# Nanobody replacements against CheD

The target is the probable chemoreceptor glutamine deamidase CheD from Cytophagales.

Target sequence: MEIVTNKHFLYPSGLYASKKPTLVTTILGSCVAVCLYDSLNKFGGINHYMLSYWDGTGMPTPKWGDHAIRKLLENMLGMGAEKKYMQAKIFGGSCRRGSSDVFNIGSNNILVAETCLAKLQIPIVARHTGGSIPRKLIYHTNTGSVDVYNLLSTTTDPE

Starting nanobody, numbered sequentially like the target: QVQLVESGGGLVQAGASLRLSCAASGSRVNNLNAFMGWYRQAPGKQRELVAAIRNVGDRTNYADSVKGRFTISRDRAKNMVYLQMNSLKPEDTAVYYCNFQVITSSGIPSSWGQGTQVTVSS

In silico complex, binder last:
Amino acid sequence: MEIVTNKHFLYPSGLYASKKPTLVTTILGSCVAVCLYDSLNKFGGINHYMLSYWDGTGMPTPKWGDHAIRKLLENMLGMGAEKKYMQAKIFGGSCRRGSSDVFNIGSNNILVAETCLAKLQIPIVARHTGGSIPRKLIYHTNTGSVDVYNLLSTTTDPE
Amino acid sequence: QVQLVESGGGLVQAGASLRLSCAASGSRVNNLNAFMGWYRQAPGKQRELVAAIRNVGDRTNYADSVKGRFTISRDRAKNMVYLQMNSLKPEDTAVYYCNFQVITSSGIPSSWGQGTQVTVSS
């Protein structure tokens, strides 16, 4: 049984991929994390994006989901990942209780993950999305496992 | 800014159909983070969502009171959004407003049309 000593905290707009076994922690309100895992080569990566589609201003950065997902895949392929063994898990996209909009930041962020991953032909093998309570994740890059903790919080937007 | 112009309202008998149209113009009408919808306001009541459609994926949402009777759709080439209203009931009587919203880093700004009256007589 391998003990993982490398730890990384992933902030909003962040992106992390490594062949070194790593425990990646991130906290999600309306933001979404996409976890990619290569089941053959046994390594993974994760993003944490805040908004769905890049609006065309400035530089496209990983705060935009369409860019963050493509960039994460590019980084993993550049490290030797093989797309046909790639699996995705998606997390986050909560919306504060009492929000009046049927379409909101959280649901938009979930949709961009579903849309982009479908276009890339990467299967979503697990999800823990939506709801009204923010989440803490611990992503194990060497196994693809994700521990999910609901945060009992009085704040309305804990991202 | 997005400008919205509704049309297609009128007076009809219960059980009839109407089709509302909304012409959208301006910057950001094709923004992928945007969505359009129809709201209505009956006398003495708050404005309520009727139906909404996203710019990306054409995903729709309907109020429970109109499911199965109303259909929202769009023509992307003409920047038009439509609400097909079938099996109209007197309780559908309201001013119907077209709405445009876009999710941005600073919030979710919205634009409203002037409204079009729909009156359903028993």

All structures and binding effects here are computed, not measured, and may be mistaken.

## Facing target Tyr53 and Phe103

Problem 1. Is Asn33→His in CDR1 with Ile103→Trp in CDR3 favourable for binding?

Solution. No, it is predicted to be highly unfavourable, and the starting design remains the incumbent. Asn33 hydrogen-bonds to the target's Tyr53 backbone and Asn108, while Ile103 rests against target Asn104, Ile105 and Asn108. The mutant cannot be placed reliably, perhaps because rings fit these sites poorly.

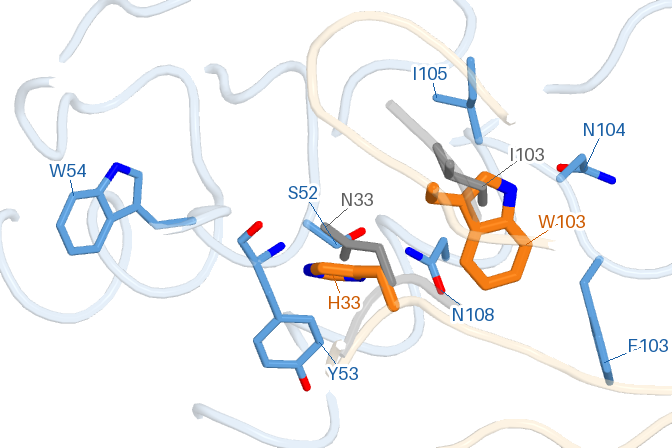
Asn33→His and Ile103→Trp, laid onto the earlier pose near target Tyr53 and Asn108, with old side chains gray, new ones orange and target residues blue. Each close-up shows one of several predicted models, with close polar atoms joined by dashes; the text counts only contacts that most of the models share.

Problem 2. Are Leu32→Gly in CDR1 and Arg54→His in CDR2 tolerated without loss of affinity?

Solution. No, predicted affinity falls. Leu32 leans on target Tyr53, which glycine only grazes. His54 keeps arginine's links to target Asn108 and Leu111 but loses Phe103 and Ser107. Reduced cover for both aromatic rings may outweigh new polar contacts, including a salt bridge from nanobody Arg28 to target Asp55.

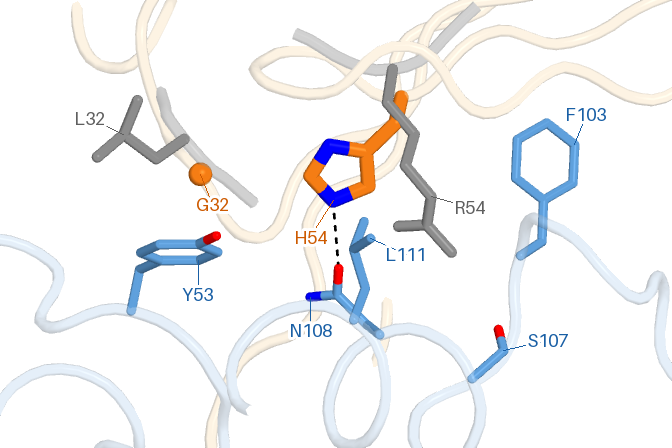
Leu32→Gly and Arg54→His near target Tyr53, Phe103 and Asn108.

Problem 3. Do Ala52→Gln and Thr60→Met, both in CDR2, sacrifice binding strength?

Solution. No, predicted strength improves, and this mutant becomes the incumbent. Position 52 lies against target Phe103 before and after, and position 60 still only brushes it. Longer side chains might fit the ring better, but the contacts do not explain the gain.

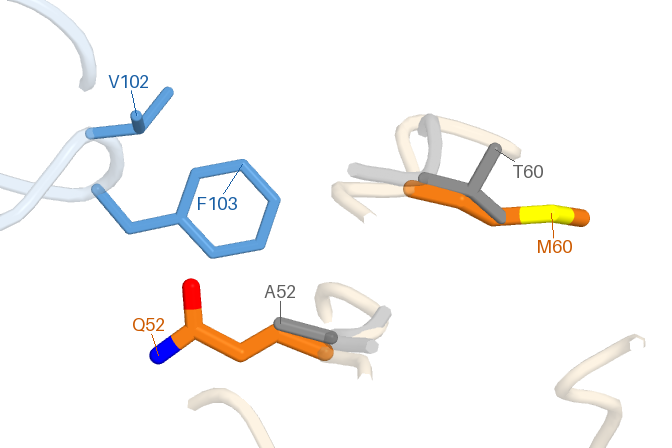
Ala52→Gln and Thr60→Met near target Val102 and Phe103.

Problem 4. Would Gln52→Ile and Arg54→Ile in CDR2 leave binding unaffected?

Solution. No, predicted binding drops sharply. Both original residues touch target Phe103, and Arg54 also hydrogen-bonds to target Ser107 and Asn108. No dependable binding arrangement emerges for the mutant, so the cause is unclear, but adding hydrophobicity beside this ring seems insufficient.

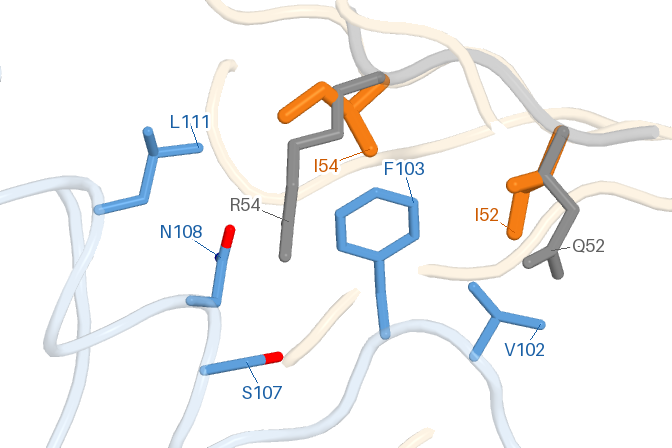
Gln52→Ile and Arg54→Ile near target Phe103, Ser107 and Asn108.

## Between target Phe103 and Leu111

Problem 5. Is Gly57→Ala in CDR2 with Ser106→Arg in CDR3 a gain-of-affinity change?

Solution. Yes, predicted affinity improves, and both replacements join the incumbent. Ala57 just reaches target Leu111, where glycine had no lasting contact. Position 106 stays clear of the target, and Arg54 stops packing against target Asn108. Alanine may steady the loop, though its contribution cannot be separated from Arg106's.

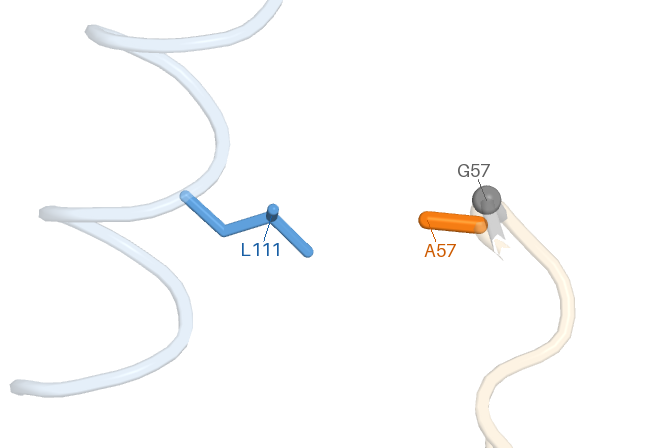
Gly57→Ala beside target Leu111.

Problem 6. Is Phe35→Trp in CDR1 with Ser105→Ile in CDR3 favourable for binding?

Solution. It is predicted to be neutral, so the incumbent stays. Tryptophan meets target Phe103 as phenylalanine does, and Ile105 settles against target Leu51, which serine only skims. Nanobody Ile108 gains target Ile105, while nanobody Ile103 loses target Asn104. These shifts may cancel.

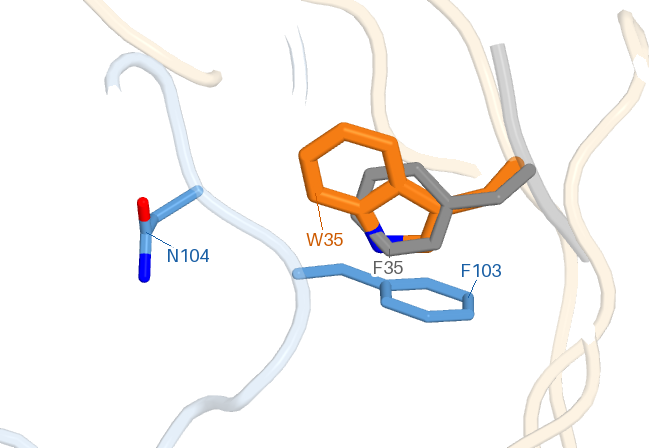
Phe35→Trp near target Phe103 and Asn104.

Problem 7. Are Leu32→Lys in CDR1 and Arg54→Ala in CDR2 tolerated without loss of affinity?

Solution. Yes, predicted affinity is about unchanged, and neither is adopted here. Lysine keeps the contact with target Tyr53, plausibly through its hydrocarbon stem. Ala54 retains target Phe103 but gives up Leu111 and the hydrogen bonds to Ser107 and Asn108, which therefore seem dispensable. Nanobody Arg59 trades its salt bridge with target Glu114 for contact with Phe103.

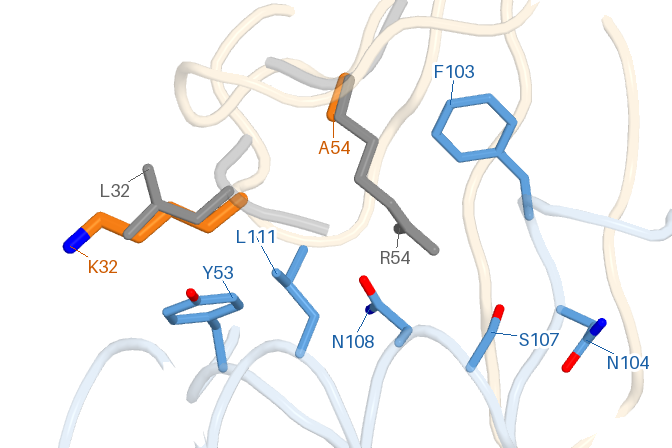
Leu32→Lys and Arg54→Ala near target Tyr53, Phe103 and Leu111.

Problem 8. Do Phe35→Asn in CDR1 and Gln52→Ala in CDR2 sacrifice binding strength?

Solution. No, predicted strength is roughly preserved, and the incumbent stands. Asn35 still touches target Phe103, but Ala52 and nanobody Asn61 let go of it. Neighbours may compensate: nanobody Gln101 and Ile103 now meet the ring, and Arg54 hydrogen-bonds to the target's Val102 backbone.

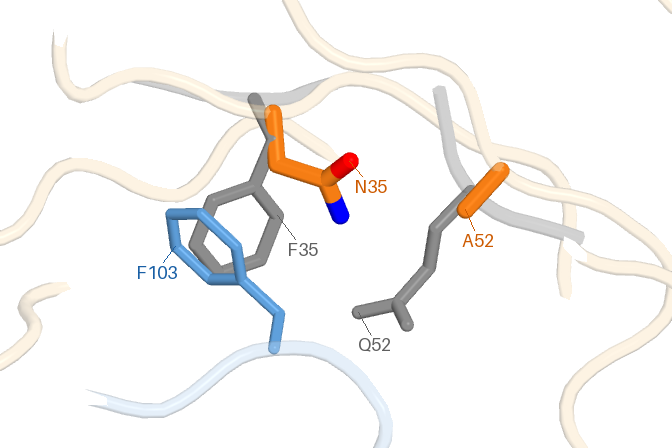
Phe35→Asn and Gln52→Ala around target Phe103.

Problem 9. Would Leu32→Lys in CDR1 and Arg54→Thr in CDR2 leave binding unaffected?

Solution. No, predicted binding rises, making this the incumbent. Lys32 again lies on target Tyr53. Thr54 lacks arginine's hydrogen bonds but holds both target Phe103 and Leu111, while nanobody Ser105 and Ile108 gain target Leu51 and Asn104, respectively. This mutant differs from that of Problem 7 only at position 54, so threonine accounts for the advantage over alanine, probably by spanning both hydrophobic residues.

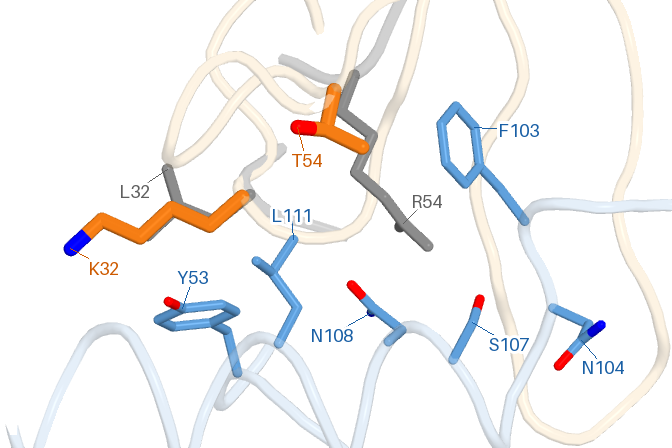
Leu32→Lys and Arg54→Thr near target Tyr53, Phe103 and Leu111.

## The target helix and the loops beside it

Problem 10. Is Asn33→Lys in CDR1 with Arg59→Pro in CDR2 a gain-of-affinity change?

Solution. No, it greatly reduces predicted affinity. Asn33 links the target's Tyr53 backbone to Asn108, and Arg59 lies along target Leu111 while pairing with Glu114. The mutant has no trustworthy placement. Lysine cannot copy an amide's ability to both donate and accept hydrogen bonds, and proline cannot form a salt bridge, so either may be responsible.

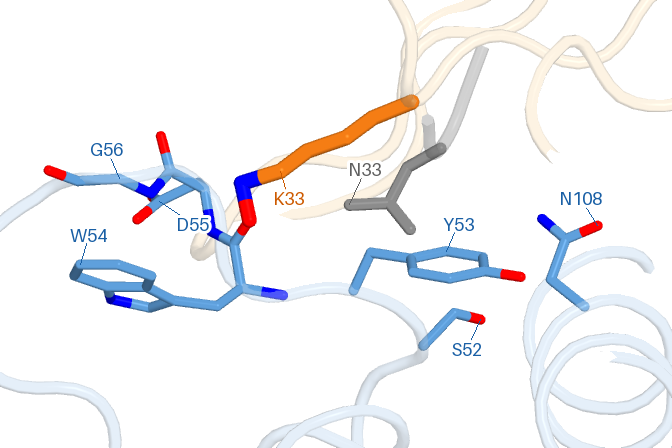
Asn33→Lys near target Tyr53 and Asn108.

Problem 11. Is Val56→Thr in CDR2 with Ile108→Leu in CDR3 favourable for binding?

Solution. No, it is predicted to be strongly unfavourable. Thr56 meets target Tyr53 as valine does, but is more polar. Leu108 keeps target Asp101 and loses Asn104. Nanobody Thr54 also leaves target Leu111, and Ser105 leaves target Leu51, suggesting that modest changes can unsettle the wider fit.

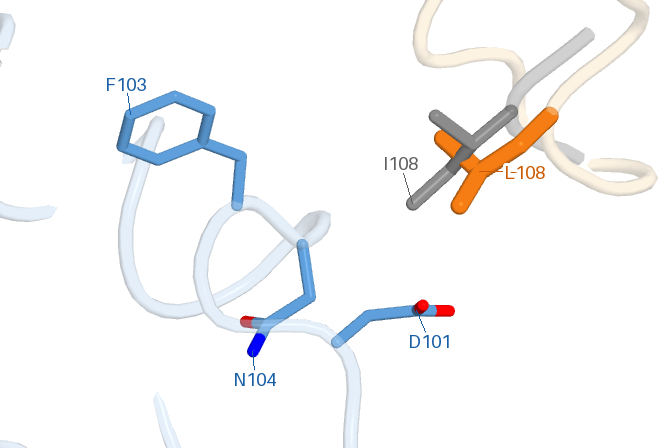
Ile108→Leu near target Asp101 and Asn104.

Problem 12. Are Ser105→Asn and Ile108→Val, both in CDR3, tolerated without loss of affinity?

Solution. No, predicted affinity declines. Asn105 preserves serine's contact with target Leu51, but Val108 no longer holds target Asp101 or Asn104. Valine is one carbon shorter than isoleucine, so lost reach is the likelier cause.

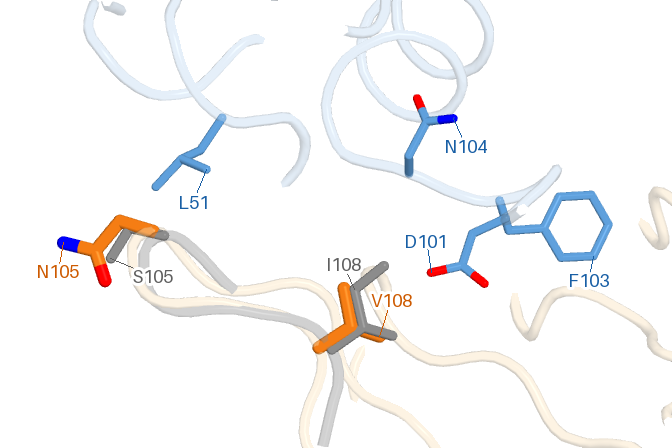
Ser105→Asn and Ile108→Val near target Leu51, Asp101 and Asn104.

Problem 13. Do Ala57→Gly in CDR2 and Ile103→Lys in CDR3 sacrifice binding strength?

Solution. Yes, much predicted strength is sacrificed. Gly57 loses alanine's light touch on target Leu111 and Thr115. Lys103 keeps target Asn104 and Ile105 but not Asn108. Nanobody Asn33, Thr54 and Val56 lose their links to target Asn108, Leu111 and Tyr53, respectively. New hydrogen bonds from nanobody Arg59 to target Val102, Ser107 and Asn108 apparently cannot compensate.

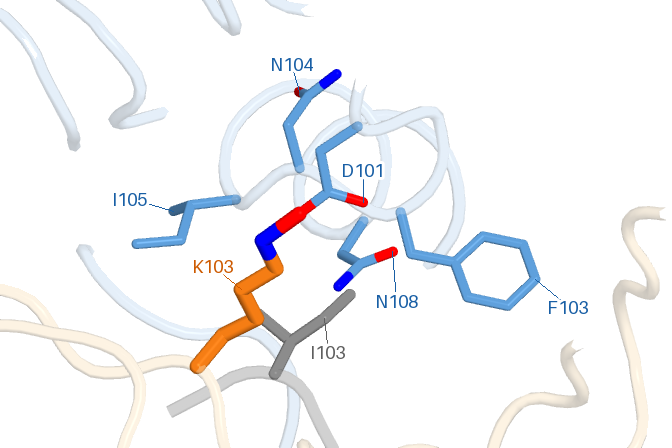
Ile103→Lys near target Asn104, Ile105 and Asn108.

## Around target Val102 and Leu51

Problem 14. Would Gln52→Tyr and Asn61→Met in CDR2 leave binding unaffected?

Solution. No, predicted binding falls steeply. Met61 keeps asparagine's contacts with target Val102 and Phe103, but Tyr52 makes only glancing contact with Phe103, against which glutamine sits firmly. Nanobody Ser105 also loses target Leu51. A rigid ring may fit position 52 poorly, though methionine could contribute.

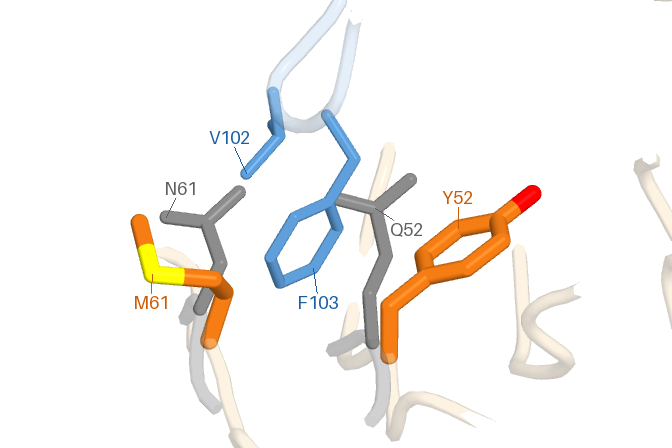
Gln52→Tyr and Asn61→Met near target Val102 and Phe103.

Problem 15. Is Arg59→Thr with Asn61→Arg, both in CDR2, a gain-of-affinity change?

Solution. No, predicted affinity is much lower. Thr59 keeps target Leu111 and adds Phe103, but forfeits the Glu114 salt bridge. Arg61 keeps target Phe103 and trades packing on Val102 for hydrogen bonds to the Ser100 and Val102 backbone. Nanobody Gln52 gains contacts with that loop, while Ser105 loses target Leu51. The missing salt bridge may matter, but the mutant of Problem 7 loses it without overall harm.

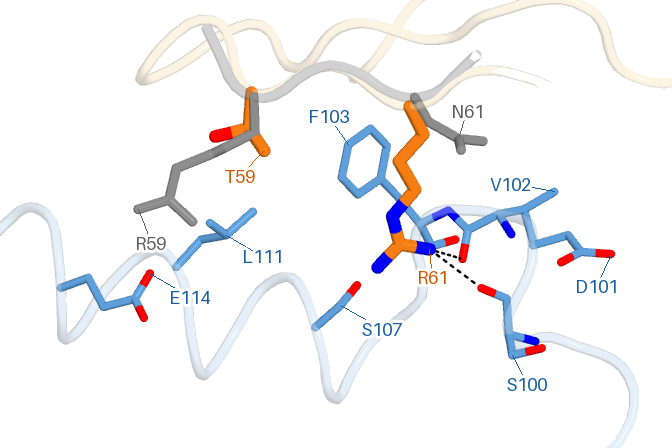
Arg59→Thr and Asn61→Arg near target Ser100, Val102, Leu111 and Glu114.

Problem 16. Is Ser105→Leu with Ile108→Trp, both in CDR3, favourable for binding?

Solution. No, it is predicted to be very unfavourable. Leu105 adds target Met50 to Leu51, and Trp108 retains target Asp101 and Asn104. However, nanobody Asn33 loses its hydrogen bond to target Asn108, and Thr54 loses target Leu111. Extra bulk in CDR3 may shift the other loops out of place.

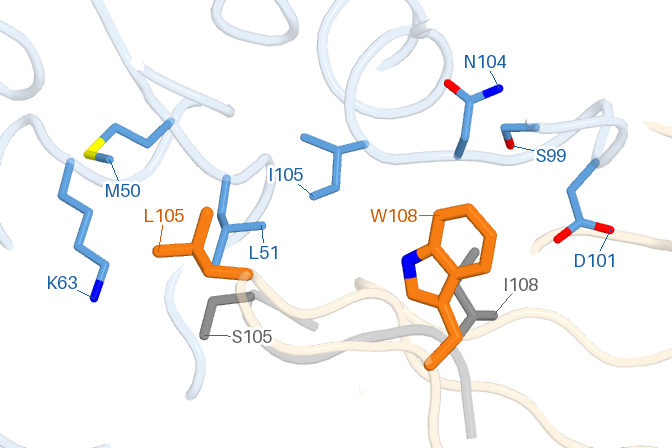
Ser105→Leu and Ile108→Trp near target Met50, Leu51, Asp101 and Asn104.

Problem 17. Are Gln52→Phe and Val56→Phe in CDR2 tolerated without loss of affinity?

Solution. No, the predicted loss is large. Phe52 adds target Val102 to Phe103, and Phe56 adds target Thr115 to Tyr53. Meanwhile nanobody Asn61 leaves target Phe103, and Ser105 leaves target Leu51. The rings may win their contacts by displacing better ones.

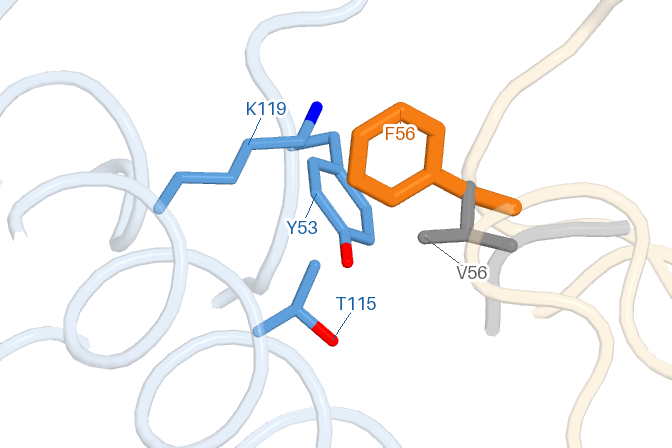
Val56→Phe near target Tyr53 and Thr115.

## The interface as a whole

The best design is the mutant of Problem 9, carrying Leu32→Lys, Ala52→Gln, Arg54→Thr, Gly57→Ala, Thr60→Met and Ser106→Arg. It is predicted to bind far better than the start, with a confidently modelled interface.

Its sequence: QVQLVESGGGLVQAGASLRLSCAASGSRVNNKNAFMGWYRQAPGKQRELVAQITNVADRMNYADSVKGRFTISRDRAKNMVYLQMNSLKPEDTAVYYCNFQVITSRGIPSSWGQGTQVTVSS

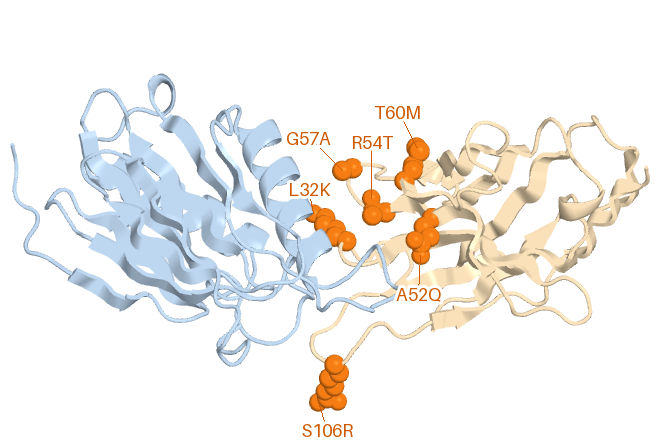
The final complex, with the target pale blue, the nanobody pale orange and side chains differing from the start as orange spheres.

Because replacements come in pairs, most single-position preferences are inferences. The predictions favour surrounding target Phe103 with nanobody Phe35, Gln52, Thr54 and Asn61. Position 35 appears accommodating, whereas every mutant with isoleucine or an aromatic ring at 52 fares poorly. Position 54 suits compact threonine, which also reaches target Leu111, with Arg59 alongside to pair with target Glu114.

At target Tyr53, they favour a side chain with a hydrocarbon stretch at nanobody position 32, valine at 56, and the amide of Asn33 linking to target Asn108. In CDR3, they favour Ile103 against target Asn104, Ile105 and Asn108, Ile108 against target Asp101 and Asn104, and small Ser105 at target Leu51.

They discourage replacing Asn33 or either of those isoleucines, and adding bulk or hydrogen bonds at the expense of the existing fit.